Q: The target is a bacterial multi-ubiquitin domain-containing protein.

Target sequence: MTDTEDERREIAELKHDAAELERDIEELEELIDLEEQAKAGQKPKKAKKYRLRIDKEKKVVEVHQMTGTQILALVNKAPDKYLLSMKVHGAGFQPVAPDQVVVFHVDHVERFQTLALDPSEG

Starting minibinder: QLTKKEIFLIAAKAIVDFIKNNESITYSSYQEALYQEIAAALAAAGVPIPDLSDFGELFFNFDFDEDEEDEEGRLLRRIARRVRRILRR

A: All structures and binding effects here are computed predictions, with no experimental measurements behind them.

Q: What does E72L do? The binder's E72, in helix 4, lies against target L28 and L31 and forms a salt bridge with target R51.

A: It brings a large predicted gain and becomes the reference, the design on which the next mutant is built and against which it is judged. L72 rests against target L31 and R51, while binder E6 gains a hydrogen bond to target Q42. Leucine probably suits the nonpolar surface formed by L31 and the hydrocarbon stem of R51, enough to outweigh the lost salt bridge.

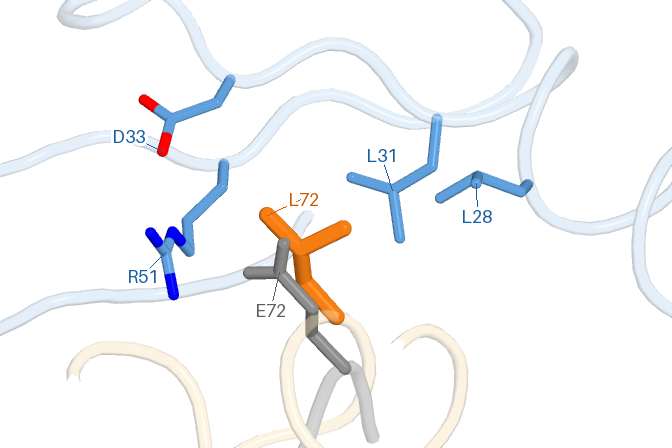
E72L is shown with target L28, L31, D33 and R51, with the old side chain gray, the new one orange and target residues blue. Here and below, any dashes link polar atoms that lie close in one sampled model; only those that persist from model to model count as bonds in the text.

Q: And E71K next door? Binder E71 touches target L31, K49 and V60, pairing with K49 but also sitting near the negative E27.

A: The modelled interface deteriorates sharply, so the reference stays. K71 only grazes target D24 and E27. Binder D70 also loses its salt bridge to target R51, and L72 leaves target L31. Reversing the charge beside K49 likely unsettles this whole patch.

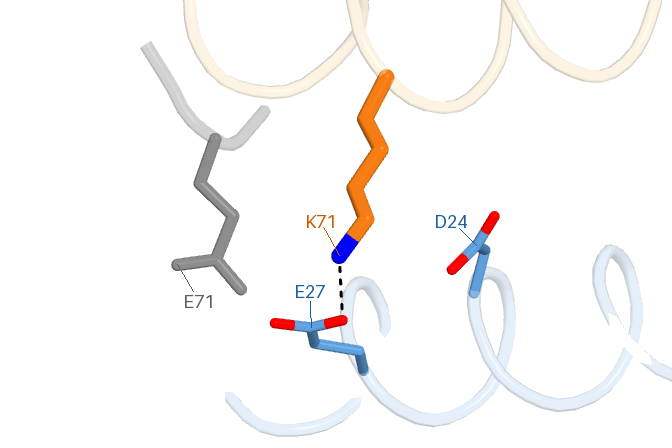
E71K is shown near target D24 and E27, with the old binder laid onto the new pose.

Q: What about E6W, L9T and A12F together in helix 1? Binder E6 bonds to target Q42 and K45, L9 meets target I25 and L28, and A12 meets I25.

A: The score is essentially unchanged, and the mutant is not kept. W6 finds no lasting partner, T9 touches target E29, and F12 stays on I25. Binder E68 gains a salt bridge to target K58. Gains and losses may cancel, but the substitutions cannot be judged separately.

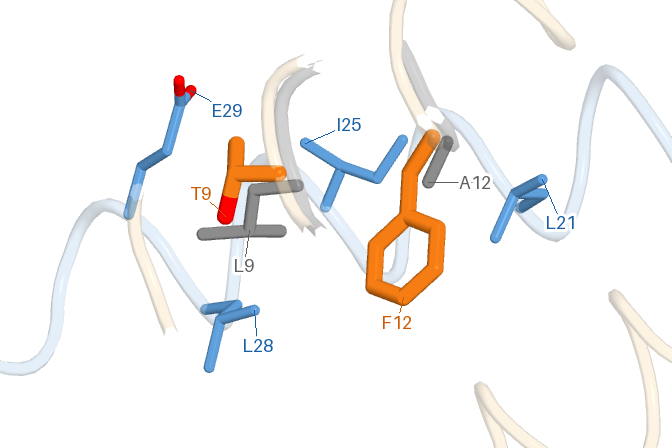
L9T and A12F are shown with target L21, I25, L28 and E29.

Q: Binder K20, in helix 1, touches target E22 and forms a salt bridge with it. How does K20E fare?

A: It is predicted to bind much as the reference does and is not adopted. The new glutamate puts a negative charge near target E22, which ought to be unfavorable. Perhaps water and salt screen this pair, so that neither attraction nor repulsion matters much.

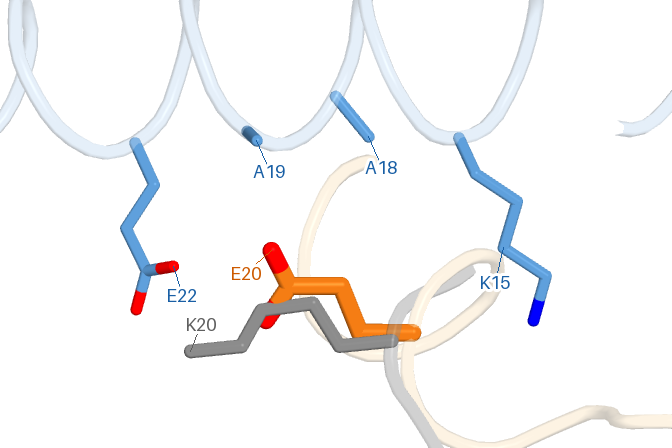
K20E is shown with target K15, A18, A19 and E22.

Q: What happens with K5Q? Binder K5, early in helix 1, lies against target L28 and E36.

A: The modelled interface improves, and this mutant is the new reference. Q5 keeps contact with target L28 and hydrogen-bonds to the backbone of L28 and L31. Elsewhere, binder R82 trades a salt bridge with target D24 for one with D17. A neutral amide, able to donate and accept hydrogen bonds, plausibly fits against backbone and leucine more comfortably than a charged lysine.

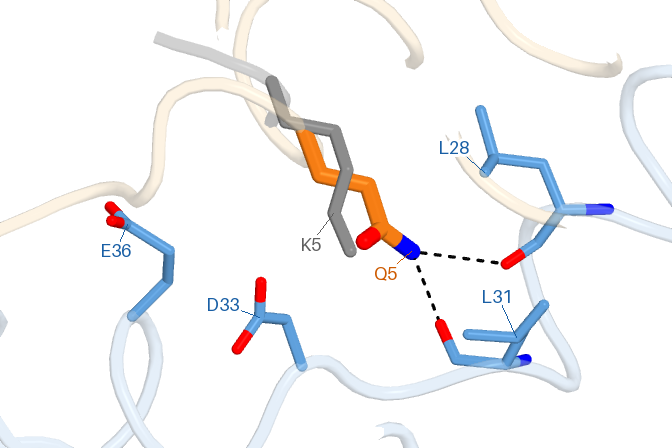
K5Q is shown with target L28, L31, D33 and E36.

Q: Binder Q1, at the start of the chain, has a backbone hydrogen bond with target Q42. What does Q1S do?

A: There is no appreciable predicted change, so Q1 stays. S1 keeps that bond and adds a backbone-to-backbone one with target A40. Since these bonds involve main-chain atoms, the choice of side chain may matter little.

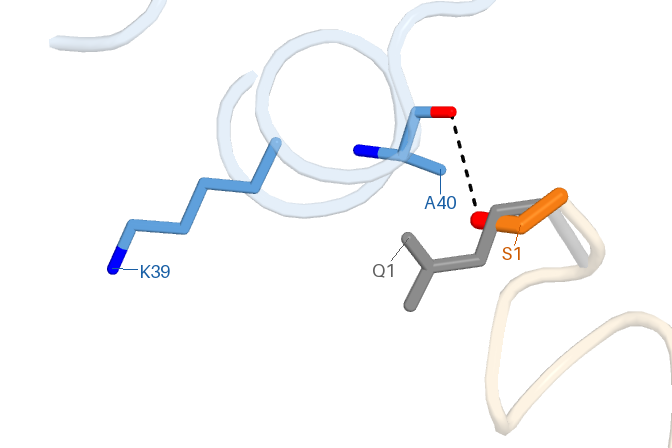
Q1S is shown with target K39 and A40.

Q: How about L9I, K20E and T26S? Binder L9 touches target I25, L28 and E29, K20 pairs with target E22, and the loop residue T26 has no regular partner.

A: The mutant is level with the reference by the score and is set aside. I9 keeps target L28 and E29 but not I25, binder E20 again sits near E22, and S26 stays off the target. The conservative swaps at 9 and 26 probably leave the surface much as it was.

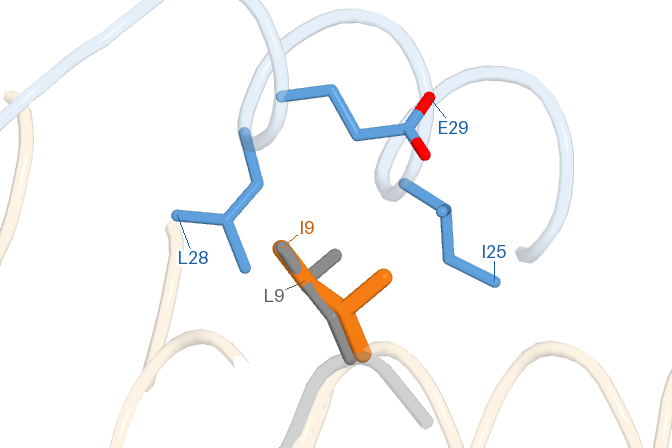
L9I is shown with target I25, L28 and E29.

Q: Suppose K20E comes with N22A and E66D. Binder K20 pairs with target E22, loop residue N22 has a backbone hydrogen bond with target K15, and E66, in another loop, makes no persistent contact.

A: Neither a gain nor a loss is predicted, and the reference holds. Binder A22 keeps the backbone bond to target K15, and binder E20 adds one while still near target E22. D66 forms a salt bridge with target R51 but approaches the negative D33, which may offset it. Binder R82 shifts from target D17 back to D24.

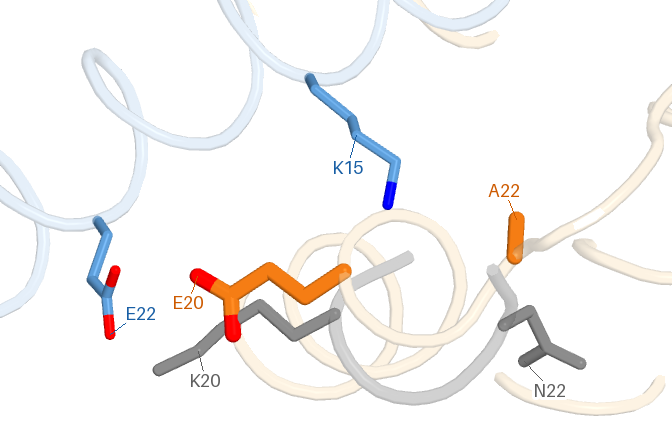
K20E and N22A are shown with target K15 and E22.

Q: And K20E alone, now with Q5 present? Binder K20 still has its salt bridge to target E22.

A: Again the modelled interface is comparable, and the substitution is not kept. Binder E20 sits near target E22, and binder D65 comes near target D33. The K20 salt bridge appears dispensable in this background too.

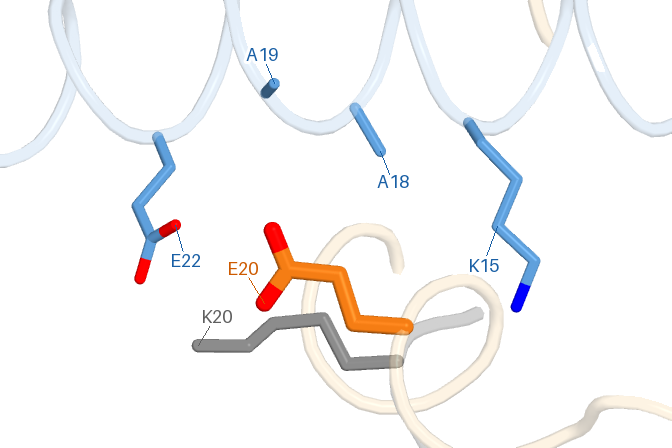
K20E is shown alongside target K15, A18, A19 and E22.

Q: What about K20E, E66D and L76R? Binder K20 pairs with target E22, E66 is free of the target, and L76, in helix 4, rests on target L28.

A: This mutant is superior by the score, and all three substitutions enter the reference. R76 forms a salt bridge with target E36 and D66 forms one with target R51, while binder E20 remains near target E22. R76 is also near R51, and D66 near E36, so the four may form a network of alternating charges that compensates for the repulsions. The earlier mutant containing K20E and E66D gives no gain, which points toward L76R, but it also carries N22A, so the credit belongs to the combination.

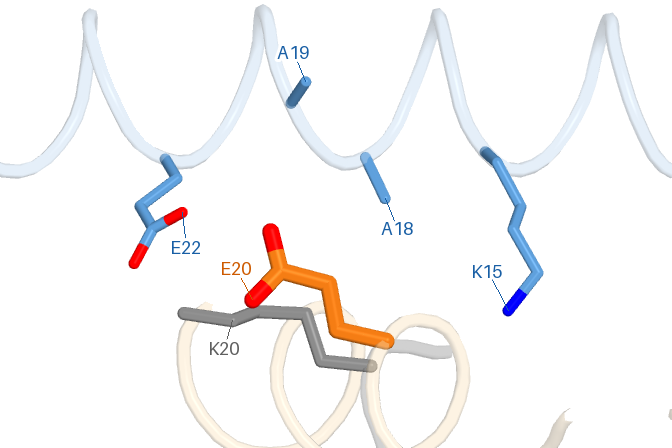
K20E, one of this mutant's substitutions, is shown with target K15, A18, A19 and E22.

Q: What does R76N do? Binder R76 pairs with target E36 and lies near target R51.

A: The result is a predicted loss, so R76 stays. N76 merely brushes target L28. Short and neutral, asparagine offers neither arginine's salt bridge nor leucine's nonpolar contact, which likely explains the drop.

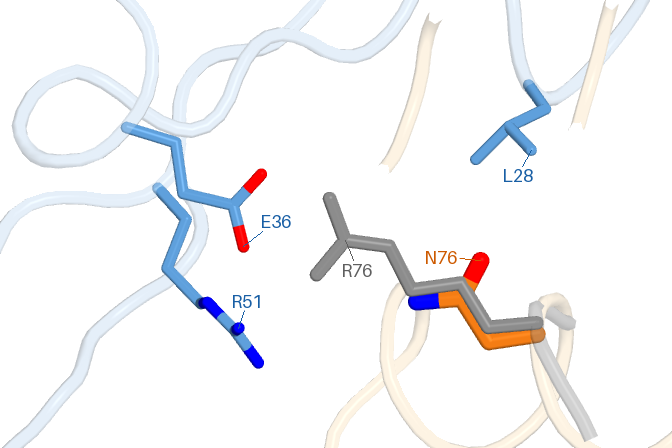
R76N is shown with target L28, E36 and R51.

Q: How do V16F, E20L and R89E fare together? Binder V16 touches target L21 and E22, binder E20 is near E22, and the terminal R89 forms salt bridges with target E10 and E13.

A: They leave the score practically where it is and are not carried forward. F16 spreads over target A18, L21, E22 and I25, and L20 meets A18, A19 and E22. E89 no longer engages the target, and binder I79 loses target L21. The added nonpolar contact may be balancing those losses.

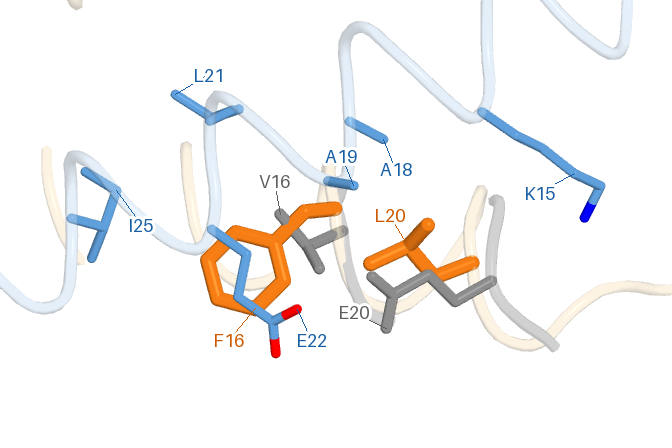
V16F and E20L are shown with target K15, A18, A19, L21, E22 and I25.

Q: And A12G, R76Q and R82K? Binder A12 touches target I25, R76 pairs with target E36, and R82, in helix 4, lies against target E20 and L21, with salt bridges to E20 and D24.

A: The mutant is predicted to bind worse, so the reference is retained. G12 hardly reaches target L21 and I25, and Q76 only skims L28, while K82 preserves the arginine's contacts. Binder D66 loses its bridge to target R51, though E68 gains one. Losing R76 is a plausible cause, consistent with R76N, but glycine also removes packing and tends to destabilize helices.

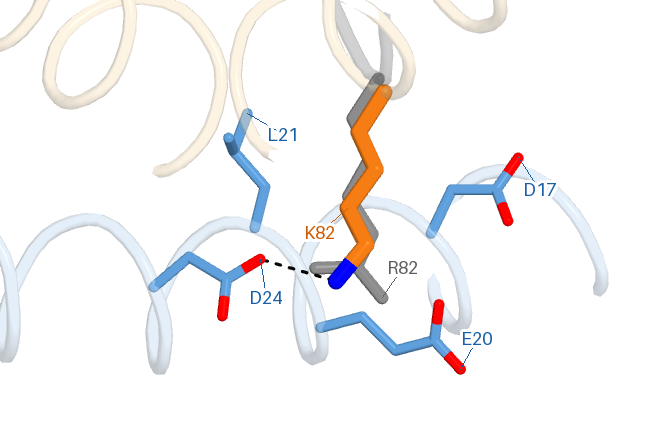
R82K is shown with target D17, E20, L21 and D24.

Q: What about N22A by itself? Binder N22 has a backbone hydrogen bond with target K15.

A: The prediction is effectively a tie, and N22 remains. A22 keeps the bond, presumably because it needs only the main chain. Binder I19 loses its own backbone bond to K15, while binder S24 and I25 gain hydrogen bonds to target E7.

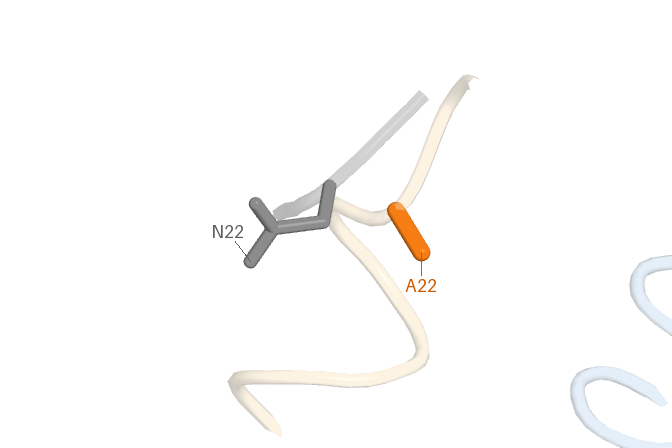
N22A is shown with no target residue close enough to be drawn.

Q: Binder I79, in helix 4, lies against target L21, D24 and L28. What does I79V do?

A: The modelled interface holds steady, and the reference keeps I79. The smaller valine retains only target D24, but binder I86 gains contact with L21. That may compensate, although the contacts do not fully explain the tolerance.

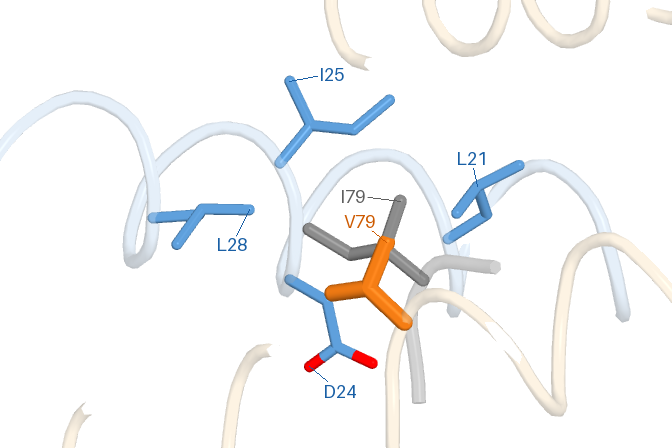
I79V is shown with target L21, D24, I25 and L28.

Q: What if E20K restores the original lysine? Binder E20 sits near the negative target E22.

A: Predicted binding is virtually unchanged, so the glutamate stays. K20 regains its contact and salt bridge with target E22. With the swap neutral in both directions, charge here seems to count for little.

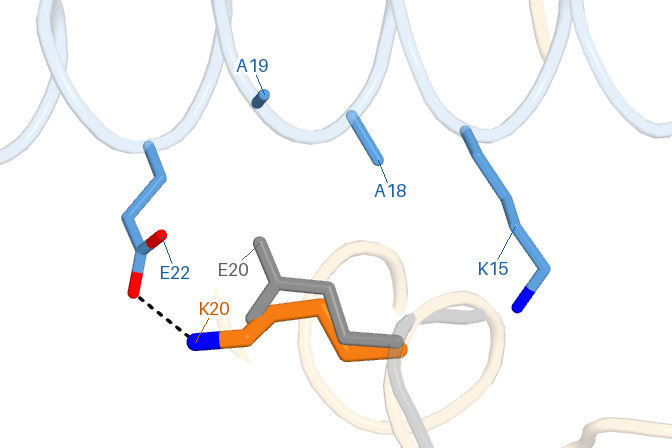
E20K is shown with target K15, A18, A19 and E22.

Q: How does Y27D fare? Binder Y27, in a loop, makes only glancing contact with target E7.

A: No real difference shows in the score, and the substitution is dropped. D27 has no consistent partner on the target. The tyrosine probably contributes too little for its removal to register.

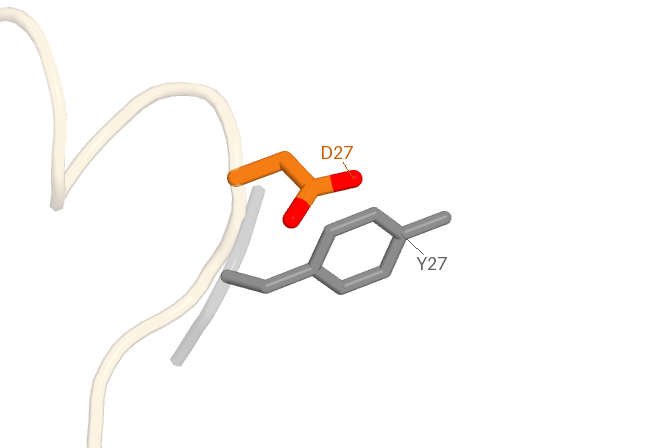
Y27D is shown with the old binder laid onto the new pose and no target residue close enough to be drawn.

Q: And K13R? Binder K13, in helix 1, lies along target I25 and forms a salt bridge with target E29.

A: It matches the reference in predicted binding and is not adopted. R13 makes the same contacts, likely because both residues offer a long hydrocarbon stem and a positive tip.

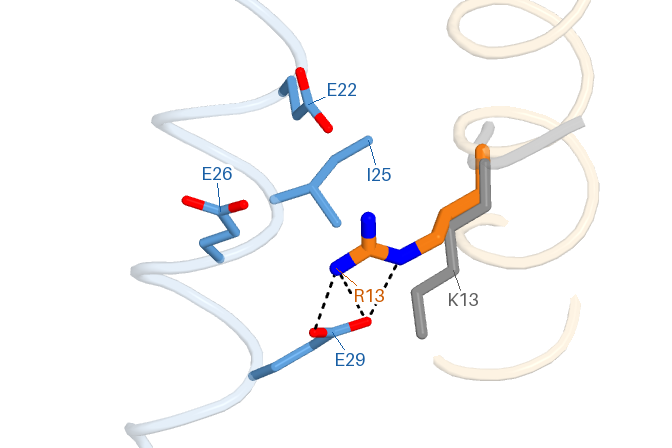
K13R is shown with target E22, I25, E26 and E29.

Q: Which design is best overall?

A: It is the reference carrying K5Q, K20E, E66D, E72L and L76R. It is far superior to the starting design by the score, and its interface is predicted with confidence.

Final sequence: QLTKQEIFLIAAKAIVDFIENNESITYSSYQEALYQEIAAALAAAGVPIPDLSDFGELFFNFDFDDDEEDELGRLRRRIARRVRRILRR

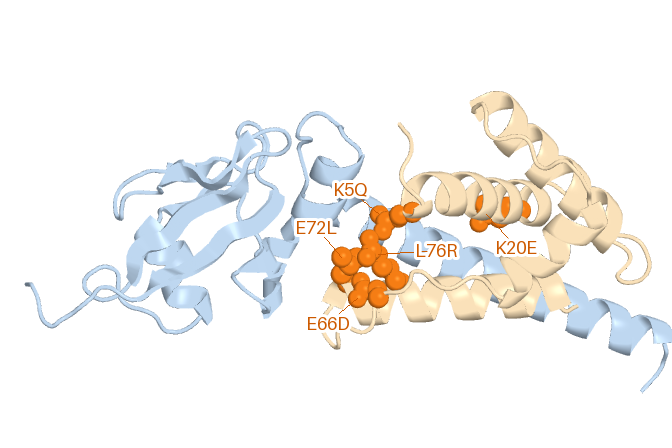
The whole final complex is shown with the target pale blue, the binder pale orange and side chains that differ from the start as orange spheres.

Q: What does this target want from a binder?

A: The predictions favor nonpolar side chains along the target's L14, A18, L21, I25 and L28, supplied by binder L9, A12, V16 and I19 in helix 1 and L75, I79 and V83 in helix 4. Positive residues line that strip, with binder K13, R78, R82 and R85 meeting target acids, though not all of these positions are probed.

The clearest preferences lie around target L28, L31, E36, K49 and R51. There the predictions favor leucine at binder 72, glutamate at 71, neutral glutamine at 5, and arginine at 76 in company with aspartate at 66. They disfavor lysine at 71 and asparagine at 76, and a mutant combining glutamine at 76 with G12 and K82 also falls behind. Binder positions 1, 20, 22 and 27 look tolerant, as do arginine at 13 and valine at 79. A salt bridge alone is a poor guide: the one at binder 20 makes no predicted difference, and the one at 72 is better exchanged for nonpolar contact.